The target is RNA polymerase subunit sigma-70 from Chitinophaga.

Target sequence: MELELLPDHQLLQLLSAGSQASYTVIYERYSEILFRHAYNMLEDRAEAEDVIQEVFLMLWTKRAGAAGAKSLSGYLYASVRNRILNHLTHQKVVDKYLDSIRTYMEAGGYTADELLREKELAAVIEREIEAMPPKMREIFLMSREQELSHKSIGELLNISDKTVKQQVYKAVKQLKGRVENFLKVIPIFF

Starting minibinder sequence: SDEFDEDFLDDARRAFRNGDGDDSREIFQEFLDRQQKFLIRLRREIDEEEREDFENLQRLQRIFLATAAAGEMPSPSLLSAFEIQAGPFLRR

Predicted starting complex, target first:
Amino acid sequence: MELELLPDHQLLQLLSAGSQASYTVIYERYSEILFRHAYNMLEDRAEAEDVIQEVFLMLWTKRAGAAGAKSLSGYLYASVRNRILNHLTHQKVVDKYLDSIRTYMEAGGYTADELLREKELAAVIEREIEAMPPKMREIFLMSREQELSHKSIGELLNISDKTVKQQVYKAVKQLKGRVENFLKVIPIFF
Amino acid sequence: SDEFDEDFLDDARRAFRNGDGDDSREIFQEFLDRQQKFLIRLRREIDEEEREDFENLQRLQRIFLATAAAGEMPSPSLLSAFEIQAGPFLRR
């Protein structure tokens, strides 16, 4: 059987069953086109090669689920695009923040103390949310966590938009006061 | 606000809820960059009455930076604290 002639769907089924030969055919079929795409976006050969290696390593590692893919080419291009975006964002953001973090730590930043304060602040907020009247808590959490408009919350809970706004305002004001009191004990940079 | 539109805040809320995935860590790194740009811009725009609120945002930034330095993800509550303290400034 000439694996090189099989359609992508059949290669995926063989790949999901552990066929290294099918993996090699997929790599030969797609690697150059995917590399050109990554290189056009990244303009860096080493990074484009890393993207391709990451995509194909992922394809092999997760091969057991590969037969469920709707389109091999669609999956590969989406995987490459997601890795390109990670590389572009990571390069700019990581370099900048690693330098800022390194400078902070070298200037005698108190990282362990501030990590304890993160946990303490989280506990204060959670305690205040739990202490809210049940309707206020429900409305606040729907607004924050479910990304619902006040109008949508009102429709779901069968209350007016104005009541929703008032409950969110009260919840935010209560939390703001507690956060402000907590923060006042923290020295600021510089 | 240019640094914190609703689409990005939605992404941050989901990322900080979901924890340690590579996508969530990338959103946190983007959040830190946007937060720094936001504070730099605000420093030029605030008046004396807004100084204490701005200093509280700087205190929150210290906690976010320390969390990142430790290789950890911030809690959803830490994001809530930022949104609450930054609220008056987010609409600028």

Every structure and binding outcome described here comes from computation rather than experiment.

How would predicted binding shift if the binder took on R13->Y and E26->T? It would probably not shift. In the binder's first helix, R13 only grazes target R144, whereas the tyrosine rests against it in a shifted pose. Position 26, in the second helix, has no lasting contact either way. Removing a positive charge near a target arginine brings no evident benefit here, so the starting design remains the parent sequence, on which the next variant is built.

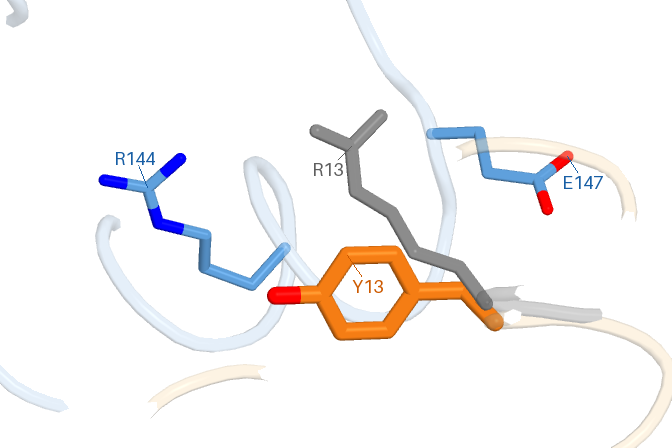
R13->Y beside target R144 and E147, with the old binder laid onto the new pose, the old side chain gray, the new one orange and target residues blue. Dashes in these pictures mark polar contacts in a single prediction; a bond that most other predictions lack is treated as absent in the text.

True or false: L78->Y with Q85->Y would cost the binder some of its modelled binding. True, predicted binding is lost. In the parent sequence's fourth helix, L78 lies against target E118, while Q85 touches target V179 and L183 and hydrogen-bonds to the backbone of K176. The variant cannot be placed reliably on the target, so crowding by the two large rings is only a possible explanation. Neither change is kept.

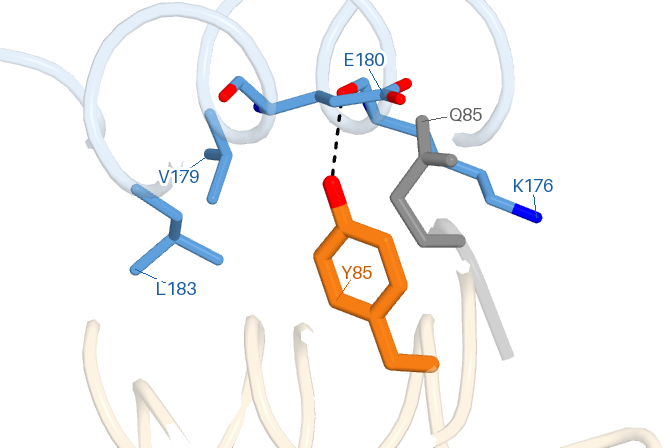
Q85->Y with target K176, V179, E180 and L183.

If I63->H and Q85->K were adopted, would they be worth keeping? No, modelled binding declines with them. Binder I63, in the third helix, normally fits against target E118 and I186, and binder Q85 meets target V179 and L183. A polar ring and a charged side chain may suit these largely nonpolar contacts poorly, though the variant has no dependable pose to confirm this.

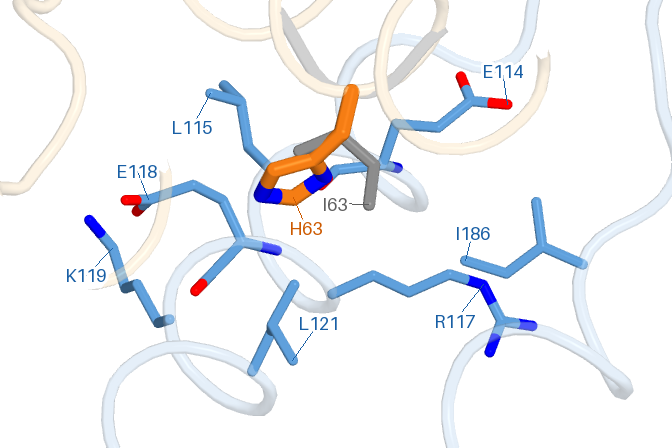
I63->H laid onto the earlier pose, among target residues including R117, E118, L121 and I186.

What happens to predicted affinity with D33->I and K37->W? It holds steady. Neither original residue in the binder's second helix engages the target consistently. The isoleucine now reaches target V94 and Y97, and the tryptophan meets target L85. This extra hydrophobic contact does not translate into an advantage, and the parent sequence stays as it is.

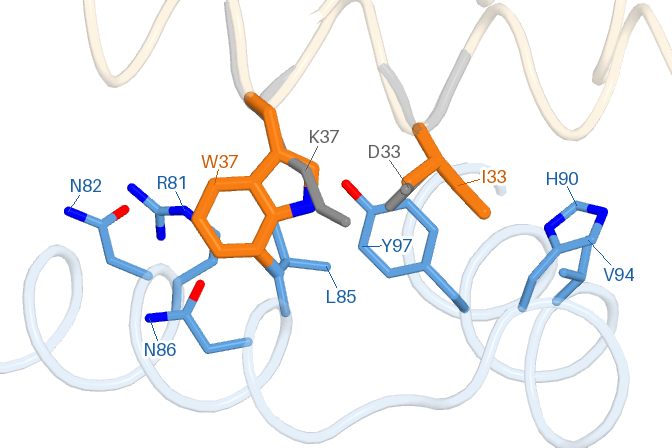
K37->W and D33->I near target L85, V94 and Y97, with the old binder laid onto the new pose.

Is the variant with R14->N and R59->W predicted to be worth synthesizing for tighter binding? No, it is predicted to bind more weakly. In the parent sequence, R14 forms a salt bridge with target E147. Binder R59, in the third helix, hydrogen-bonds to the backbone of target L183 and I186 and lies along both residues and I188. Tryptophan cannot reproduce arginine's spread of hydrogen-bond donors, which may matter, but the variant's pose is uncertain. Both changes are dropped.

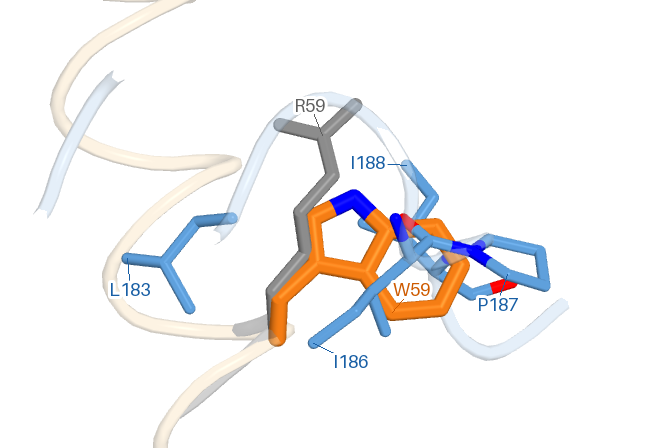
R59->W laid onto the earlier pose, beside target L183, I186, P187 and I188.

How would predicted binding shift with L78->I and S80->L? It is expected to strengthen greatly. Where binder L78 meets only target E118, isoleucine also reaches L121 and A122. Binder position 80 gives up a hydrogen bond to target R144, but the leucine stays against that residue and adds F140. The pose shifts, costing binder I63 its contact with target I186 and binder Q85 its hydrogen bond. Better nonpolar coverage by the fourth helix plausibly outweighs these losses, and both changes enter the parent sequence.

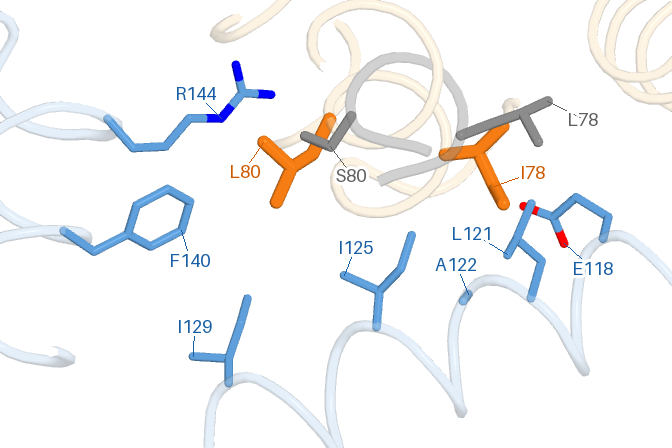
L78->I and S80->L among target residues including E118, L121, A122, F140 and R144.

True or false: E55->F with L79->D would cost the binder some computed binding. True, and the predicted loss is large. Binder position 55 touches target I188 as either glutamate or phenylalanine. Binder L79 only brushes target R144, while the aspartate forms a salt bridge with target R81. The pose moves, and binder R13 parts from target R144. These contacts do not explain so steep a fall. Neither change is carried forward.

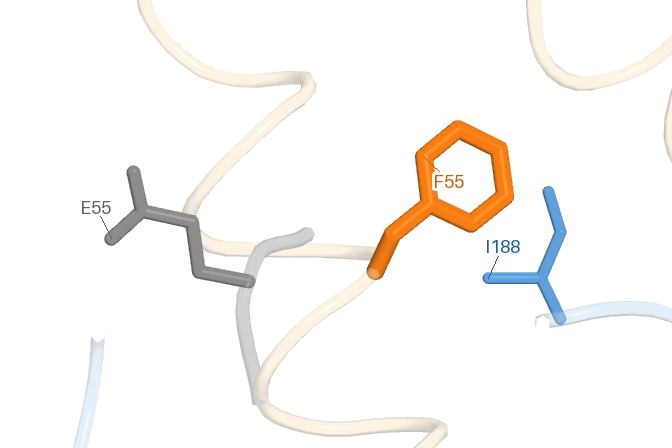
E55->F beside target I188, with the old binder laid onto the new pose.

If K37->R and I78->Q were adopted, would they be worth keeping? No, computed binding declines sharply. Binder position 37 has no stable contact before or after. At position 78, isoleucine's fit against target E118, L121 and A122 dwindles to a glancing touch on E118, and in the shifted pose binder S75 loses its backbone hydrogen bond to that glutamate. A polar amide at this mostly nonpolar spot is the likelier cause, although it is not tested alone.

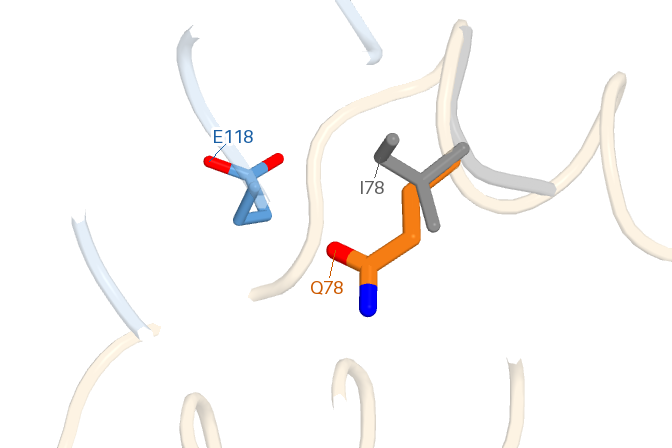
I78->Q beside target E118, with the old binder laid onto the new pose.

How does predicted affinity respond to N56->E and Q85->K? It falls. Binder Q85 now only skims the target, and lysine gains a salt bridge with target E180. Binder position 56 keeps its contact with target L183, but as glutamate it brings a negative charge close to that same E180. Repulsion, or the cost of drawing charged groups out of water, may outweigh the new bridge. The parent sequence is unchanged.

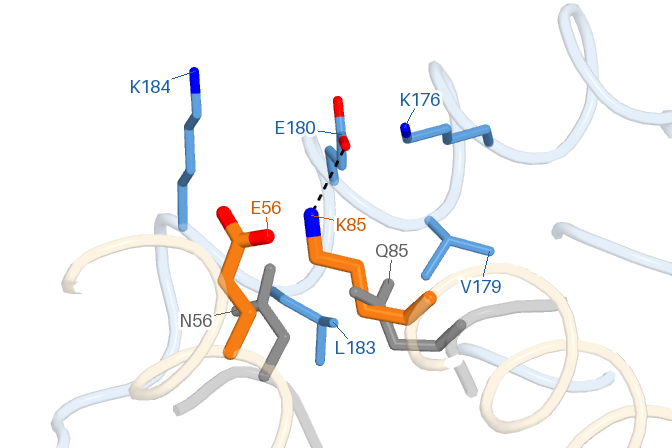
N56->E and Q85->K with target K176, V179, E180, L183 and K184.

Is the variant with K37->Y and I63->Y worth making if the goal is higher computed affinity? Probably not, as predicted binding looks unchanged. Binder position 37, previously unengaged, hydrogen-bonds to target H37 and touches M41. Position 63 extends from target E118 to R117, L121, F182 and L183. However, the pose shifts, separating binder E55 from target I188 and binder R59 from target I186. The gains and losses may cancel, and neither tyrosine is kept.

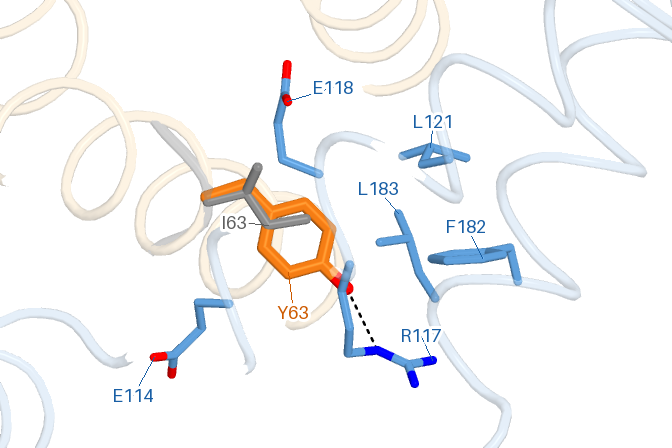
I63->Y near target R117, E118, L121, F182 and L183, with the old binder laid onto the new pose.

How would modelled binding shift if the binder took on L80->F and E83->S? It would likely stay about the same. Phenylalanine keeps leucine's contacts with target F140 and R144 and adds L175, while serine gives up a salt bridge to R144. In the altered pose, binder R13 also leaves that arginine, and binder Q29 and E30 pick up contacts. This may be another even trade, and the parent sequence stands.

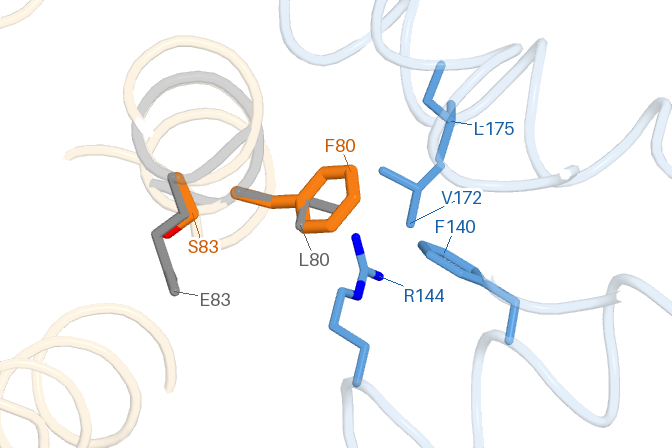
L80->F and E83->S near target F140, R144, V172 and L175, with the old binder laid onto the new pose.

True or false: R62->I with I63->L would cost the binder some modelled binding. False, it is predicted to gain binding. Binder R62 hydrogen-bonds to the backbone of target P187 and touches F190, but sits near the positive R117. Isoleucine sheds both the bond and the like-charge pairing, and nestles against target I186 and F190. Leucine at 63 keeps target E118 and adds R117 and I186. As the pose adjusts, binder A69 and A70 meet target Y110, and binder E72 meets target L115. A closer fit along the third helix may explain the gain, and both changes join the parent sequence.

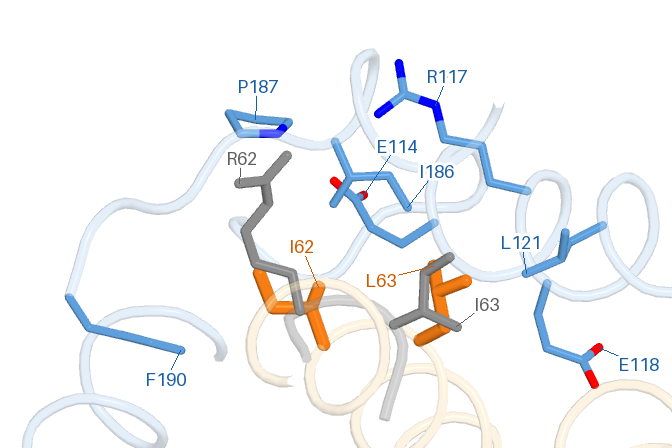
R62->I and I63->L among target residues including R117, E118, I186, P187 and F190.

If K37->R and A66->R were adopted, would they be worth keeping? No, binding is expected to decline. Binder position 37 again finds no steady partner. The small binder A66 sits against target E114, whereas arginine makes only marginal contact with target I101, E114 and R117. Binder L63 loses target E118, and binder A69 and A70 lose target Y110, suggesting that the long side chain displaces this end of the helix.

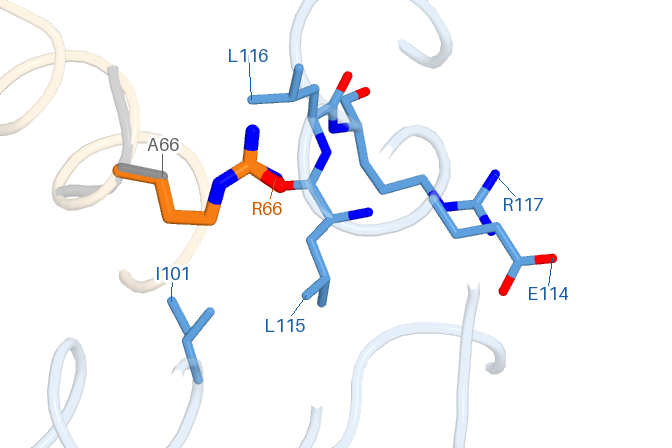
A66->R near target I101, E114 and R117, with the old binder laid onto the new pose.

What do I62->R and Q85->I do to predicted affinity? It rises. The restored binder R62 keeps isoleucine's contact with target I186 and loses F190, but reaches Y104, P187 and F189. It also forms a salt bridge with target E114 and hydrogen-bonds to the backbone of P187 and I188. Isoleucine at 85 meets target V179 as glutamine does, perhaps as a better nonpolar match. Elsewhere, binder Q29 gains target Y77 and R81, and binder L32 also meets that arginine. The credit cannot be divided between the two changes, and both enter the parent sequence.

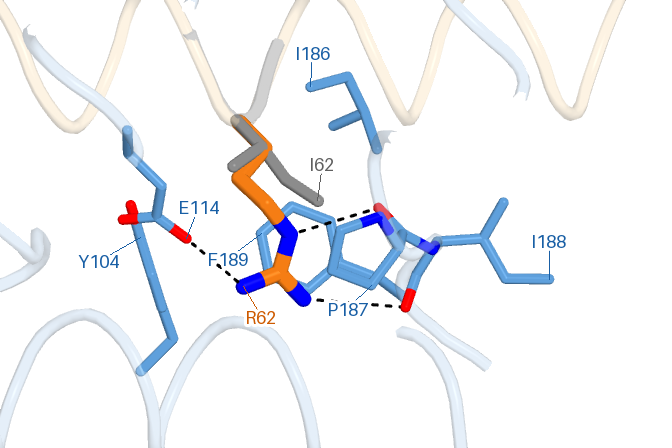
I62->R near target Y104, E114 and I186 through F189, with the old binder laid onto the new pose.

Is the variant with R14->G and R43->G worth synthesizing, judging by its predicted affinity? Probably not, since modelled binding barely moves. Binder R14 loses its salt bridge to target E147, and binder R43 loses both its bridge to target D95 and its contact with Y97. Neither glycine engages the target, and neither is kept. These bridges appear dispensable, which points to R59->W as the likelier problem in the earlier pairing with R14->N.

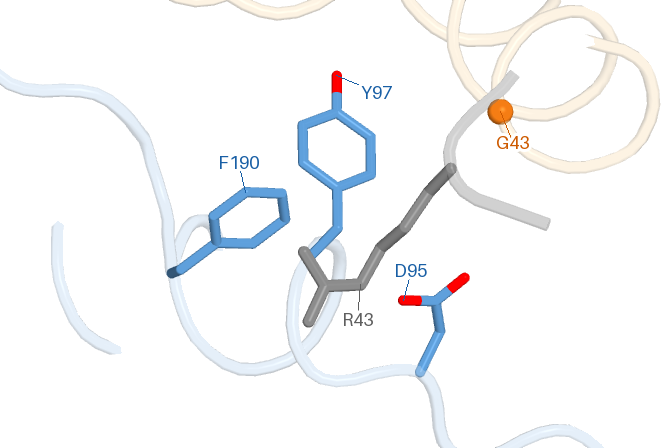
R43->G with target D95, Y97 and F190.

The best design overall carries I63->L, L78->I, S80->L and Q85->I, with arginine back at 62, and is predicted to bind far better than the starting design.

Final sequence: SDEFDEDFLDDARRAFRNGDGDDSREIFQEFLDRQQKFLIRLRREIDEEEREDFENLQRLQRLFLATAAAGEMPSPSILLAFEIIAGPFLRR

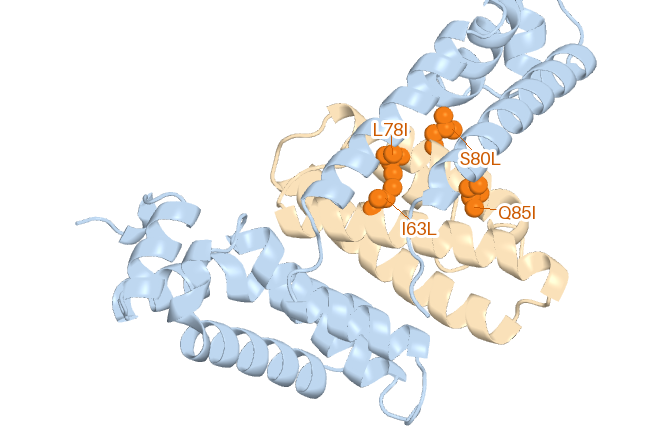
The whole final complex, with the target pale blue, the binder pale orange and side chains that differ from the start as orange spheres.

The predictions favor an interface carried by the binder's third and fourth helices, with medium-sized hydrophobic side chains at four positions. Binder I78 covers target L121 and A122, binder L80 meets target F140, binder I85 meets target V179, and binder L63 lies against target E118 and I186. Aromatic rings at 63 and 80 appear tolerated but show no advantage. Alongside these, the favored design uses binder R59 and R62 to hydrogen-bond to the target backbone between L183 and I188, although isoleucine is also workable at 62, and it keeps a small residue at 66.

Because the changes come in pairs, the lesson for any single position is an inference. On the binder, the predictions argue against glutamine or tyrosine at 78, lysine or tyrosine at 85, histidine at 63, tryptophan at 59, arginine at 66, a negative charge at 56, and F55 combined with D79. They give little reward for extra hydrophobic contacts from the second helix or for the salt bridges at 14 and 43, and favor a snug, largely nonpolar fit at the center of the interface.